Researcher: The target is the inhibitor of vertebrate lysozyme from Acetobacteraceae: MNRFTILFLPFLLASPAFAAPAHWSGLAKFARTYPAAGLMKSGVVREELAVLLSPAQRAQLVAMAVSPPVSKIGGDLMAQFCMPHDCGSESAVLVIDPGAAKLWVGFYETDGKRVQMEWIGTDDPAALPPDIQASLAKIHNPF

The starting minibinder is: GEREVLVLVPADPKDPSSWRWVDVTLDGDRVTAVLGASKPPSNLDVVVEGGRLRVTIEYDADDDD

Modelled complex:
Amino acid sequence: MNRFTILFLPFLLASPAFAAPAHWSGLAKFARTYPAAGLMKSGVVREELAVLLSPAQRAQLVAMAVSPPVSKIGGDLMAQFCMPHDCGSESAVLVIDPGAAKLWVGFYETDGKRVQMEWIGTDDPAALPPDIQASLAKIHNPF
Amino acid sequence: GEREVLVLVPADPKDPSSWRWVDVTLDGDRVTAVLGASKPPSNLDVVVEGGRLRVTIEYDADDDD
């Protein structure tokens, strides 16, 4: 009887790696819901944001409490966030491609003379899904 | 060497609906060309760090159109 021996590395590798695409495809159910109500609480999103963002950046997203429901754009998801009373100056976007098991975050801030944008999860936004790129050019707008 | 990155830039920093995609050519950390904008912003700084892209644009009194 050796269940401790089985708890080691080999069975952990078999379970998480095989289940990852299924976990991502389940994110589509959050379309048309507010991000804070489900998407942002999901294990997939929480784990990915913990890898990609600093604790301060995660807190910044939480502080950006103004958000419309999650958009579904083709097979992809997009959630927009902005700072209450300051949506023209501080906003973010979360882009999810469940089929590719990829997630990206964009931050935007300005004081009217200086604009800073930051993409995290890619060093070239050409890697974003093309339908997301088209949508960002049209709807990257404070609420 | 040179690489191209896609950057979303505003024509007007106060109006997010003015945003458009442009191709930026980098040689190391230096911007050498901007394609797809009617006029590039002054003081465009692009930093590429493994899995992250940061763009800083300064609009001064001598604005680009």

Modeller: Every structure and outcome here is a computed prediction about the interface, not a measurement.

Researcher: In the binder, R52 forms a salt bridge with target E118 and rests on I120, while E58 lies against target R114. Is R52V/E58R a help, a hindrance, or neither?

Modeller: A predicted hindrance, so the starting design stays. V52 still touches both residues but cannot form the salt bridge, and R58 only grazes target K113 and R114. Losing a charge pair and bringing arginine near positive side chains could both cost something.

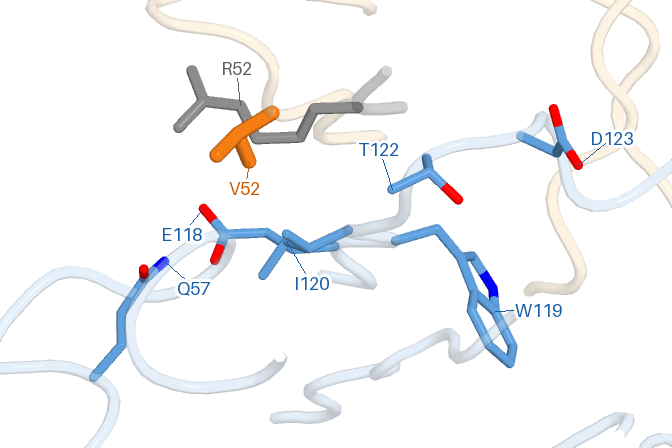
R52V beside target E118 and I120, with the old side chain gray, the new one orange and target residues blue. These views use one predicted model apiece and draw its polar contacts as dashes; the text goes by what most predictions agree on, which may be fewer bonds.

Researcher: Binder L6 covers target P125 and A126 and hydrogen-bonds to D124 through the backbone. Binder P10 touches target V115. Does L6V/P10Q impair binding?

Modeller: Yes, predicted binding is impaired. V6 just brushes P125, the D124 bond goes, and Q10 finds no lasting partner. Contact thins at both sites, so either could be responsible.

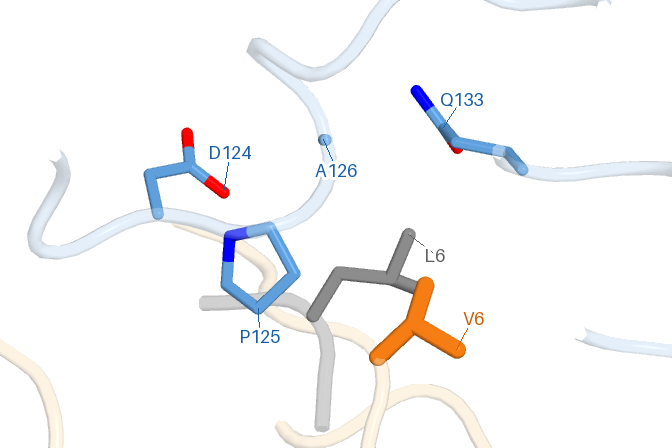
L6V near target D124, P125 and A126.

Researcher: Binder L8 sits against target L136, A137 and H140, and binder G51 pairs its backbone with target G121 and T122. Does L8Q/G51D weaken the interaction?

Modeller: No, the modelled interaction is essentially unaffected, and the starting design stays. Q8 trades nonpolar contact for a hydrogen bond to the L136 backbone, while D51 keeps the pairing and leans on G121. These gains may offset losses elsewhere.

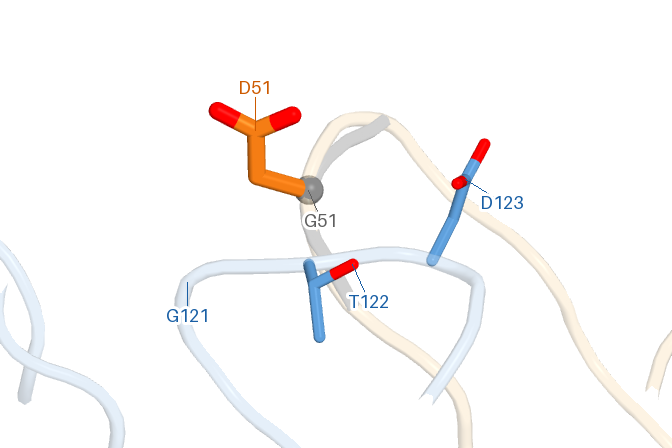
G51D beside target G121, T122 and D123.

Researcher: Binder V5 skims target D123 and D124, and binder L44 has no consistent target contact. How would you rate V5L/L44I?

Modeller: Most likely neutral by prediction, and not carried forward. The binder shifts and L5 reaches target P125, but binder W21 leaves that proline and L6 loses its D124 bond. I44 stays uninvolved. It looks like an even exchange.

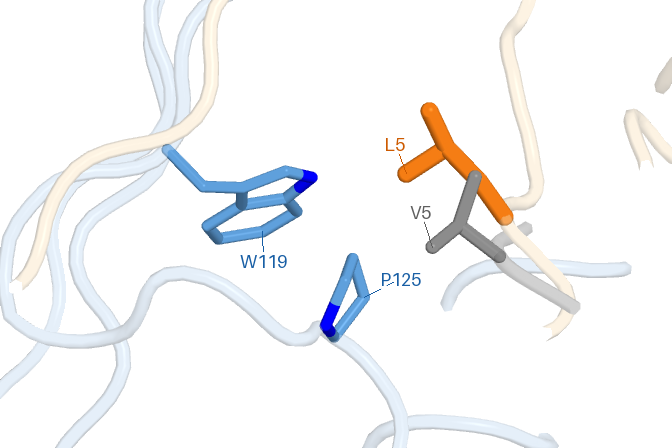
V5L near target W119 and P125, with the old binder laid onto the new pose.

Researcher: Binder E4 grazes target D124. Binder L53 pairs its backbone with target W119 and nestles against D123 and P125. Keep, cut, or indifferent on E4Y/L53H?

Modeller: Cut; predicted binding worsens greatly. The mutant cannot be placed reliably, so its contacts are unknown. A polar histidine may suit the spot beside P125 poorly, though Y4 could contribute.

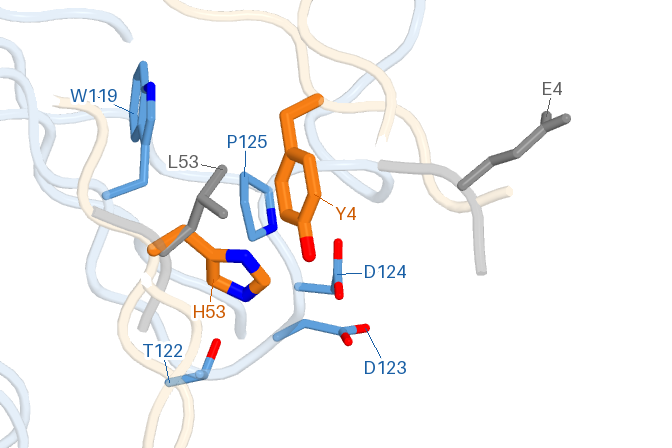
L53H and E4Y with target W119, D123, D124 and P125.

Researcher: Binder W19 lies against target Y108, M117 and H140, and binder R52 has its salt bridge to target E118. Does W19L/R52T reduce affinity?

Modeller: Yes, predicted affinity falls sharply, and no dependable pose emerges. Leucine probably cannot cover the surface that tryptophan's broad rings do, and threonine has no charge to offer E118.

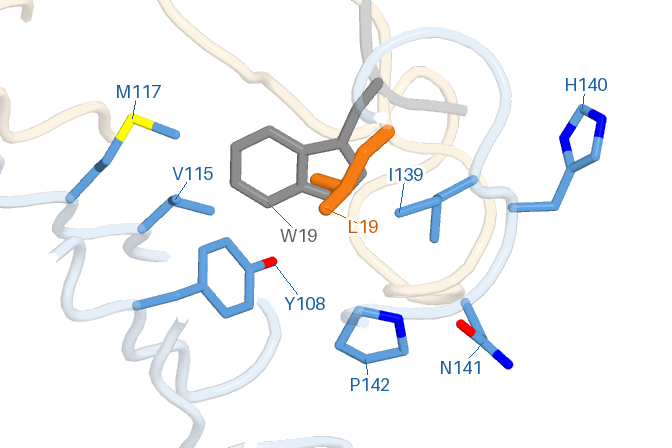
W19L among target Y108, M117 and H140.

Researcher: Binder T56 touches target R114. What is your verdict on W19L/T56E, with the same tryptophan replaced?

Modeller: A hindrance in the predictions, again with an uncertain placement. Glutamate might complement R114, but no such pairing can be established. The shared W19L is the natural suspect, although it never appears alone.

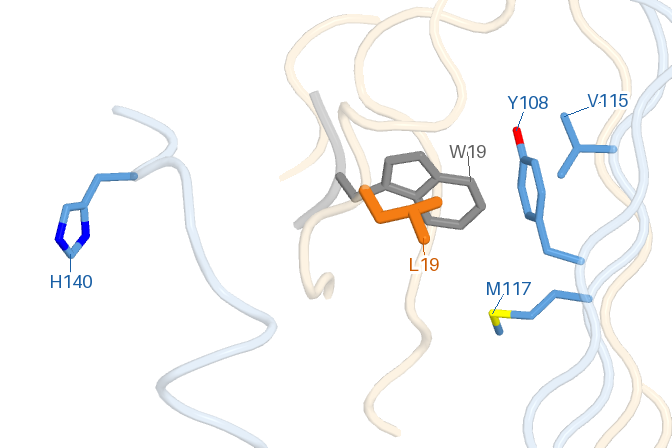
W19L near target Y108, V115, M117 and H140.

Researcher: Binder L6 contacts target D124, P125 and A126, while binder V9 has no regular partner on the target. Does L6G/V9L impair binding?

Modeller: No, it improves predicted binding and becomes the best design so far. G6 keeps the backbone bond to D124, L9 stays off the target, and binder Y59 gains contact with target V115. Glycine may let the backbone fit more comfortably, but the contacts don't clearly explain the gain, and L9 may share the credit.

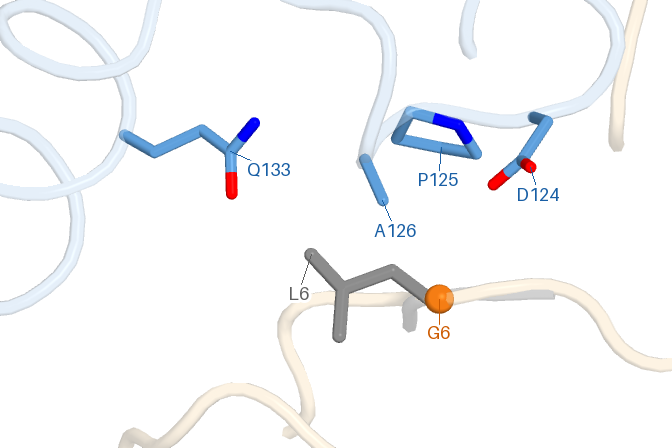
L6G beside target D124, P125 and A126.

Researcher: Binder V5 now rests on target D124, and binder V55 pairs its backbone with target M117. Does V5H/V55L weaken the interaction?

Modeller: Yes, the modelled interaction weakens greatly. H5 bonds to the backbone of target D123, and L55 keeps the pairing and touches M117. However, binder R3 loses its salt bridge to D123, and G6 its bond to D124. The larger side chains may disturb the fit along that target loop.

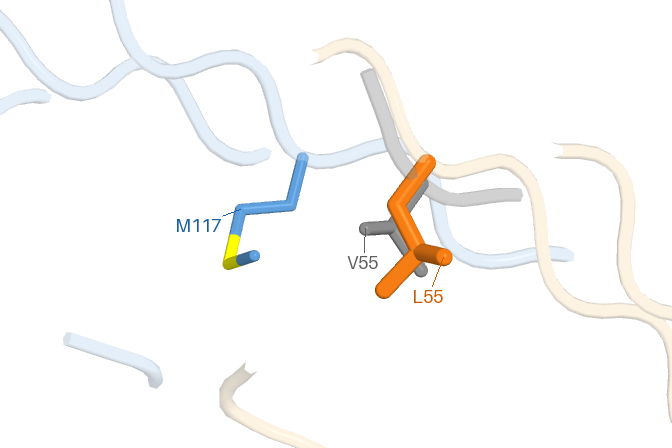
L55, from V55L, beside target M117.

Researcher: Binder R52 currently leans on target I120, with V55 still paired to target M117. Rate R52E/V55T.

Modeller: Most likely harmful, going by the prediction. Both contacts survive, but E52 puts a negative charge close to target E118. Repulsion is a plausible cause, and the more polar T55 may suit its methionine neighbour less well.

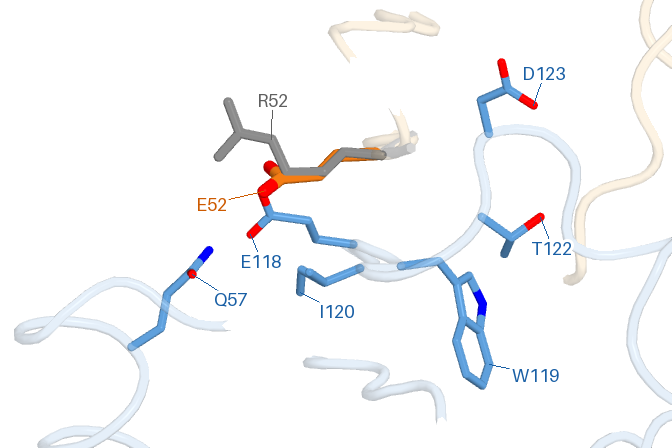
R52E near target E118 and I120.

Researcher: Binder G6 has its backbone bond to target D124, and binder V48 touches target D123. What is your call on G6A/V48R?

Modeller: Cut; computed binding worsens. R48 forms a salt bridge and a hydrogen bond with D123, but binder R3 loses its own bridge there, so one arginine seems merely to replace another. A6 also gives up the D124 bond and makes only glancing contact.

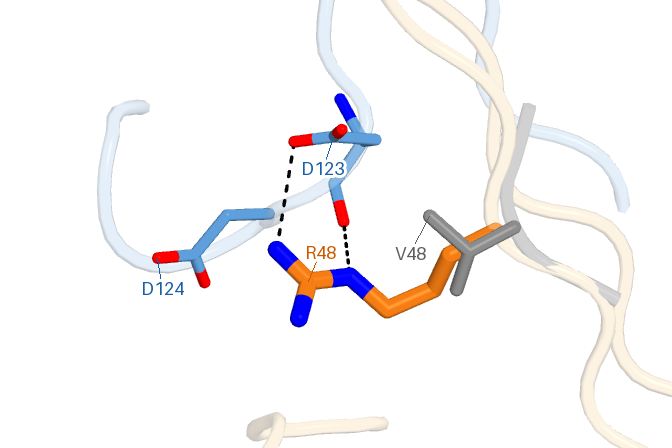
V48R beside target D123 and D124.

Researcher: Binder L8 lies on target L136 and A137. Binder Y59 pairs its backbone with target K113 and touches V115. Does L8V/Y59F reduce affinity?

Modeller: Yes, predicted affinity drops steeply. The binder shifts, V8 meets target P142 instead, and F59 keeps only the backbone pairing. Binder W19 also leaves target M117. Valine may be too short to span the gap to the helix carrying L136, which leucine and glutamine both reach.

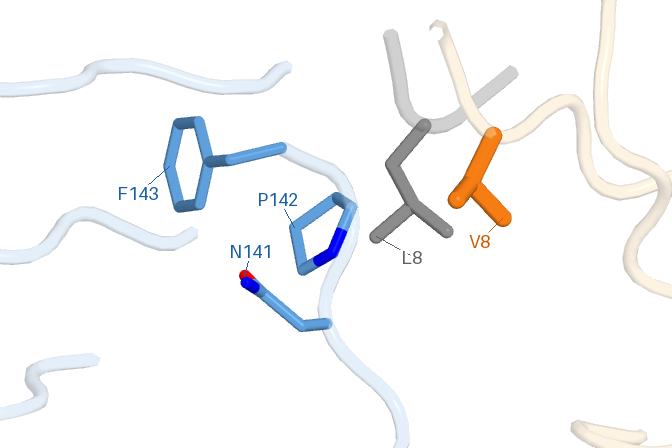
L8V near target N141, P142 and F143, with the old binder laid onto the new pose.

Researcher: Binder S17 has no persistent target contact, while Y59 engages target K113 and V115. Would S17D/Y59W help, hinder, or do neither?

Modeller: It is predicted to help, and becomes the best design so far. D17 hydrogen-bonds to target H140. W59 keeps the K113 pairing, while binder I57 takes over contact with V115. Aspartate is a good acceptor for histidine and may steady the binder's loop, though its effect cannot be separated from that of W59.

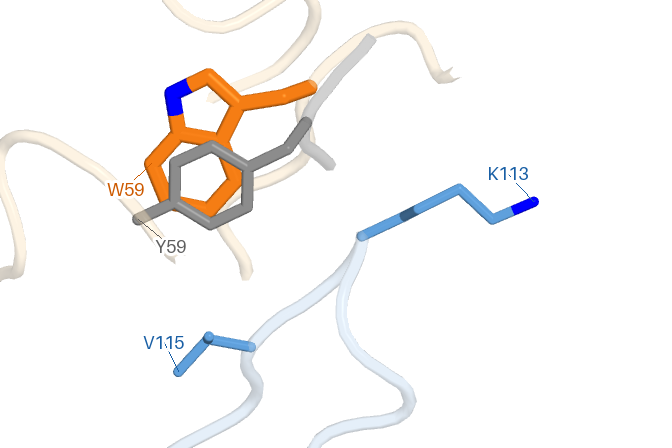
Y59W beside target K113 and V115.

Researcher: Binder L8 still meets target L136 and A137, and binder V55 has both backbone and side-chain contact with target M117. Does L8F/V55L impair binding?

Modeller: Yes, modelled binding is severely impaired. F8 keeps its partners, but L55 retains only the backbone pairing. Binder L53 loses target P125, and binder R54 loses target Q116. Extra bulk may strain the paired strands, and both mutants containing V55L fare very poorly.

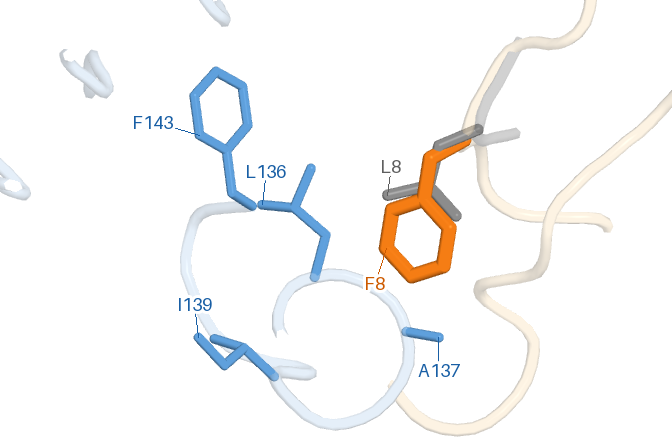
L8F against target L136 and A137.

Researcher: Binder G51 pairs with target G121 and T122, and binder I57 pairs with and rests against target V115. Does G51N/I57T weaken the interaction?

Modeller: Yes, the prediction is a weaker interaction. N51 adds hydrogen bonds to its partners and T57 still touches V115, but binder V55 loses its side-chain contact with M117, and G6 a backbone bond to target A126. Since the mutant with D51 was neutral, I lean toward polar threonine suiting V115 poorly.

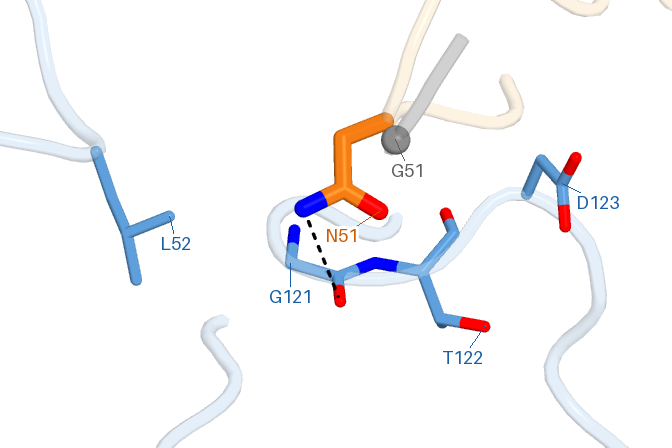
G51N beside target G121, T122 and D123.

Researcher: Binder R3 makes the salt bridge to target D123, and binder L53 sits against target W119, D123 and P125. How does R3L/L53R rate?

Modeller: Most likely very harmful, with no trustworthy pose predicted. Leucine cannot make the salt bridge, and arginine brings charge to a site that may need a nonpolar side chain. That fits the L53H mutant, though neither isolates position 53.

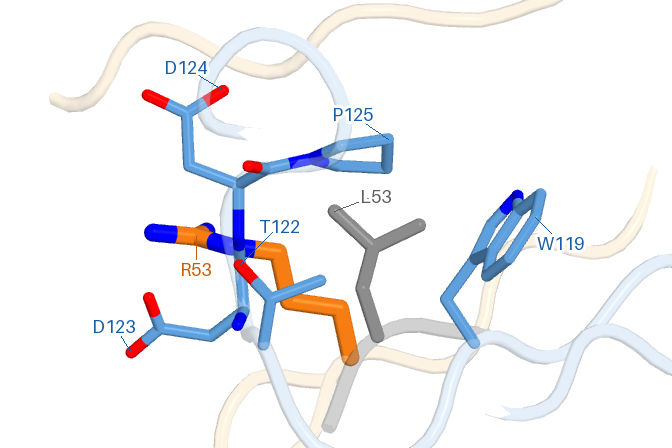
L53R near target W119, D123 and P125, with the mutant laid onto the earlier design's pose.

Researcher: Binder W19 now touches target Y108, M117, H140 and P142, and hydrogen-bonds to the H140 backbone. Binder I57 lies on target V115. Keep, cut, or indifferent on W19F/I57T?

Modeller: Cut; predicted binding is far worse. F19 holds on to Y108 alone, and T57 keeps just its backbone pairing. Phenylalanine lacks tryptophan's reach and ring NH, so being aromatic is probably not enough, although T57 may add to the loss.

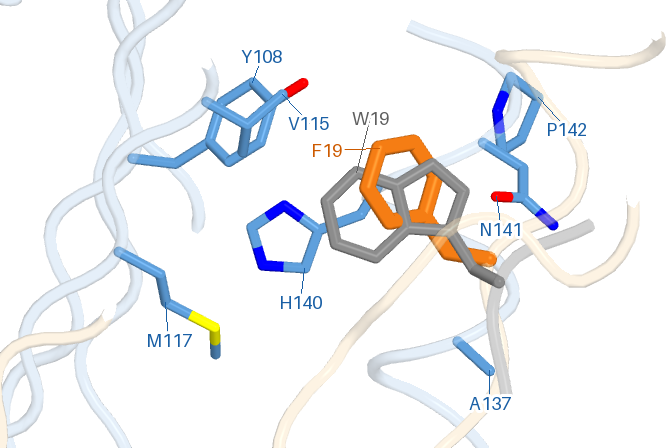
W19F among target Y108, M117, H140 and P142.

Researcher: Binder G6 makes backbone bonds to target D124 and A126, and I57 still contacts target V115. Does G6N/I57Y reduce affinity?

Modeller: Yes, predicted affinity seems to decrease. N6 keeps the D124 bond but touches A126 without the backbone pairing. Y57 retains its V115 contacts, while binder L53 loses target P125. Added bulk at either site may nudge the binder out of place.

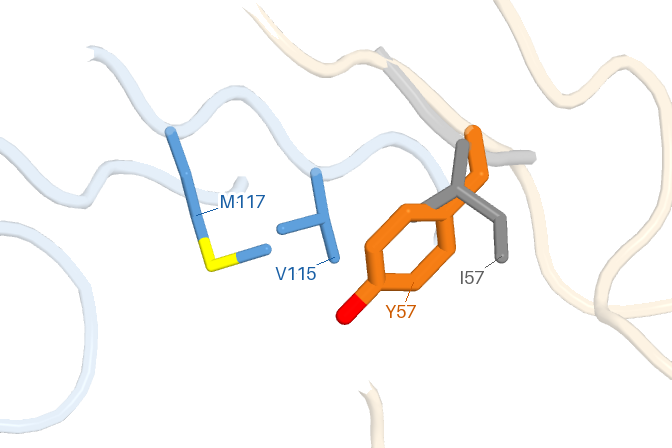
I57Y beside target V115 and M117.

Researcher: Which design is best overall?

Modeller: The one carrying L6G/V9L/S17D/Y59W, predicted to bind far better than the start, with a confidently modelled interface: GEREVGVLLPADPKDPDSWRWVDVTLDGDRVTAVLGASKPPSNLDVVVEGGRLRVTIEWDADDDD

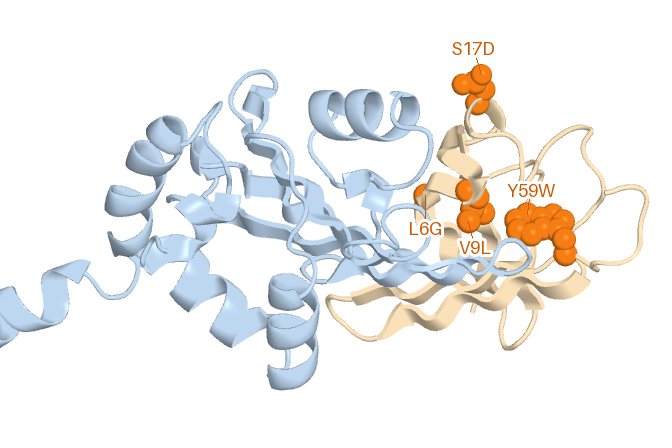
The final complex, with the target pale blue, the binder pale orange and side chains that differ from the start as orange spheres.

Researcher: What does this target want from a binder?

Modeller: The predictions favor extending the target's sheet, with binder positions 51, 53, 55, 57 and 59 pairing backbones along the stretch from target T122 to K113. Side chains at 53, 55 and 57 do best as leucine, valine and isoleucine, nonpolar and moderate in size.

Beside that strand, they favor binder W19 against target Y108, M117 and H140, with binder L8 and W21 on the helix around target L136. Glycine at binder position 6 suits backbone bonds to target D124 and A126. For polar contacts, they favor binder R3 at target D123, binder R52 and R54 near target E118, and binder D17 at target H140.

Because the substitutions come in pairs, individual preferences remain inferences. Still, the predictions argue against shrinking W19, polar residues at 53, 55 or 57, extra bulk at 8 or 55, negative charge near target E118, and a second arginine competing for target D123.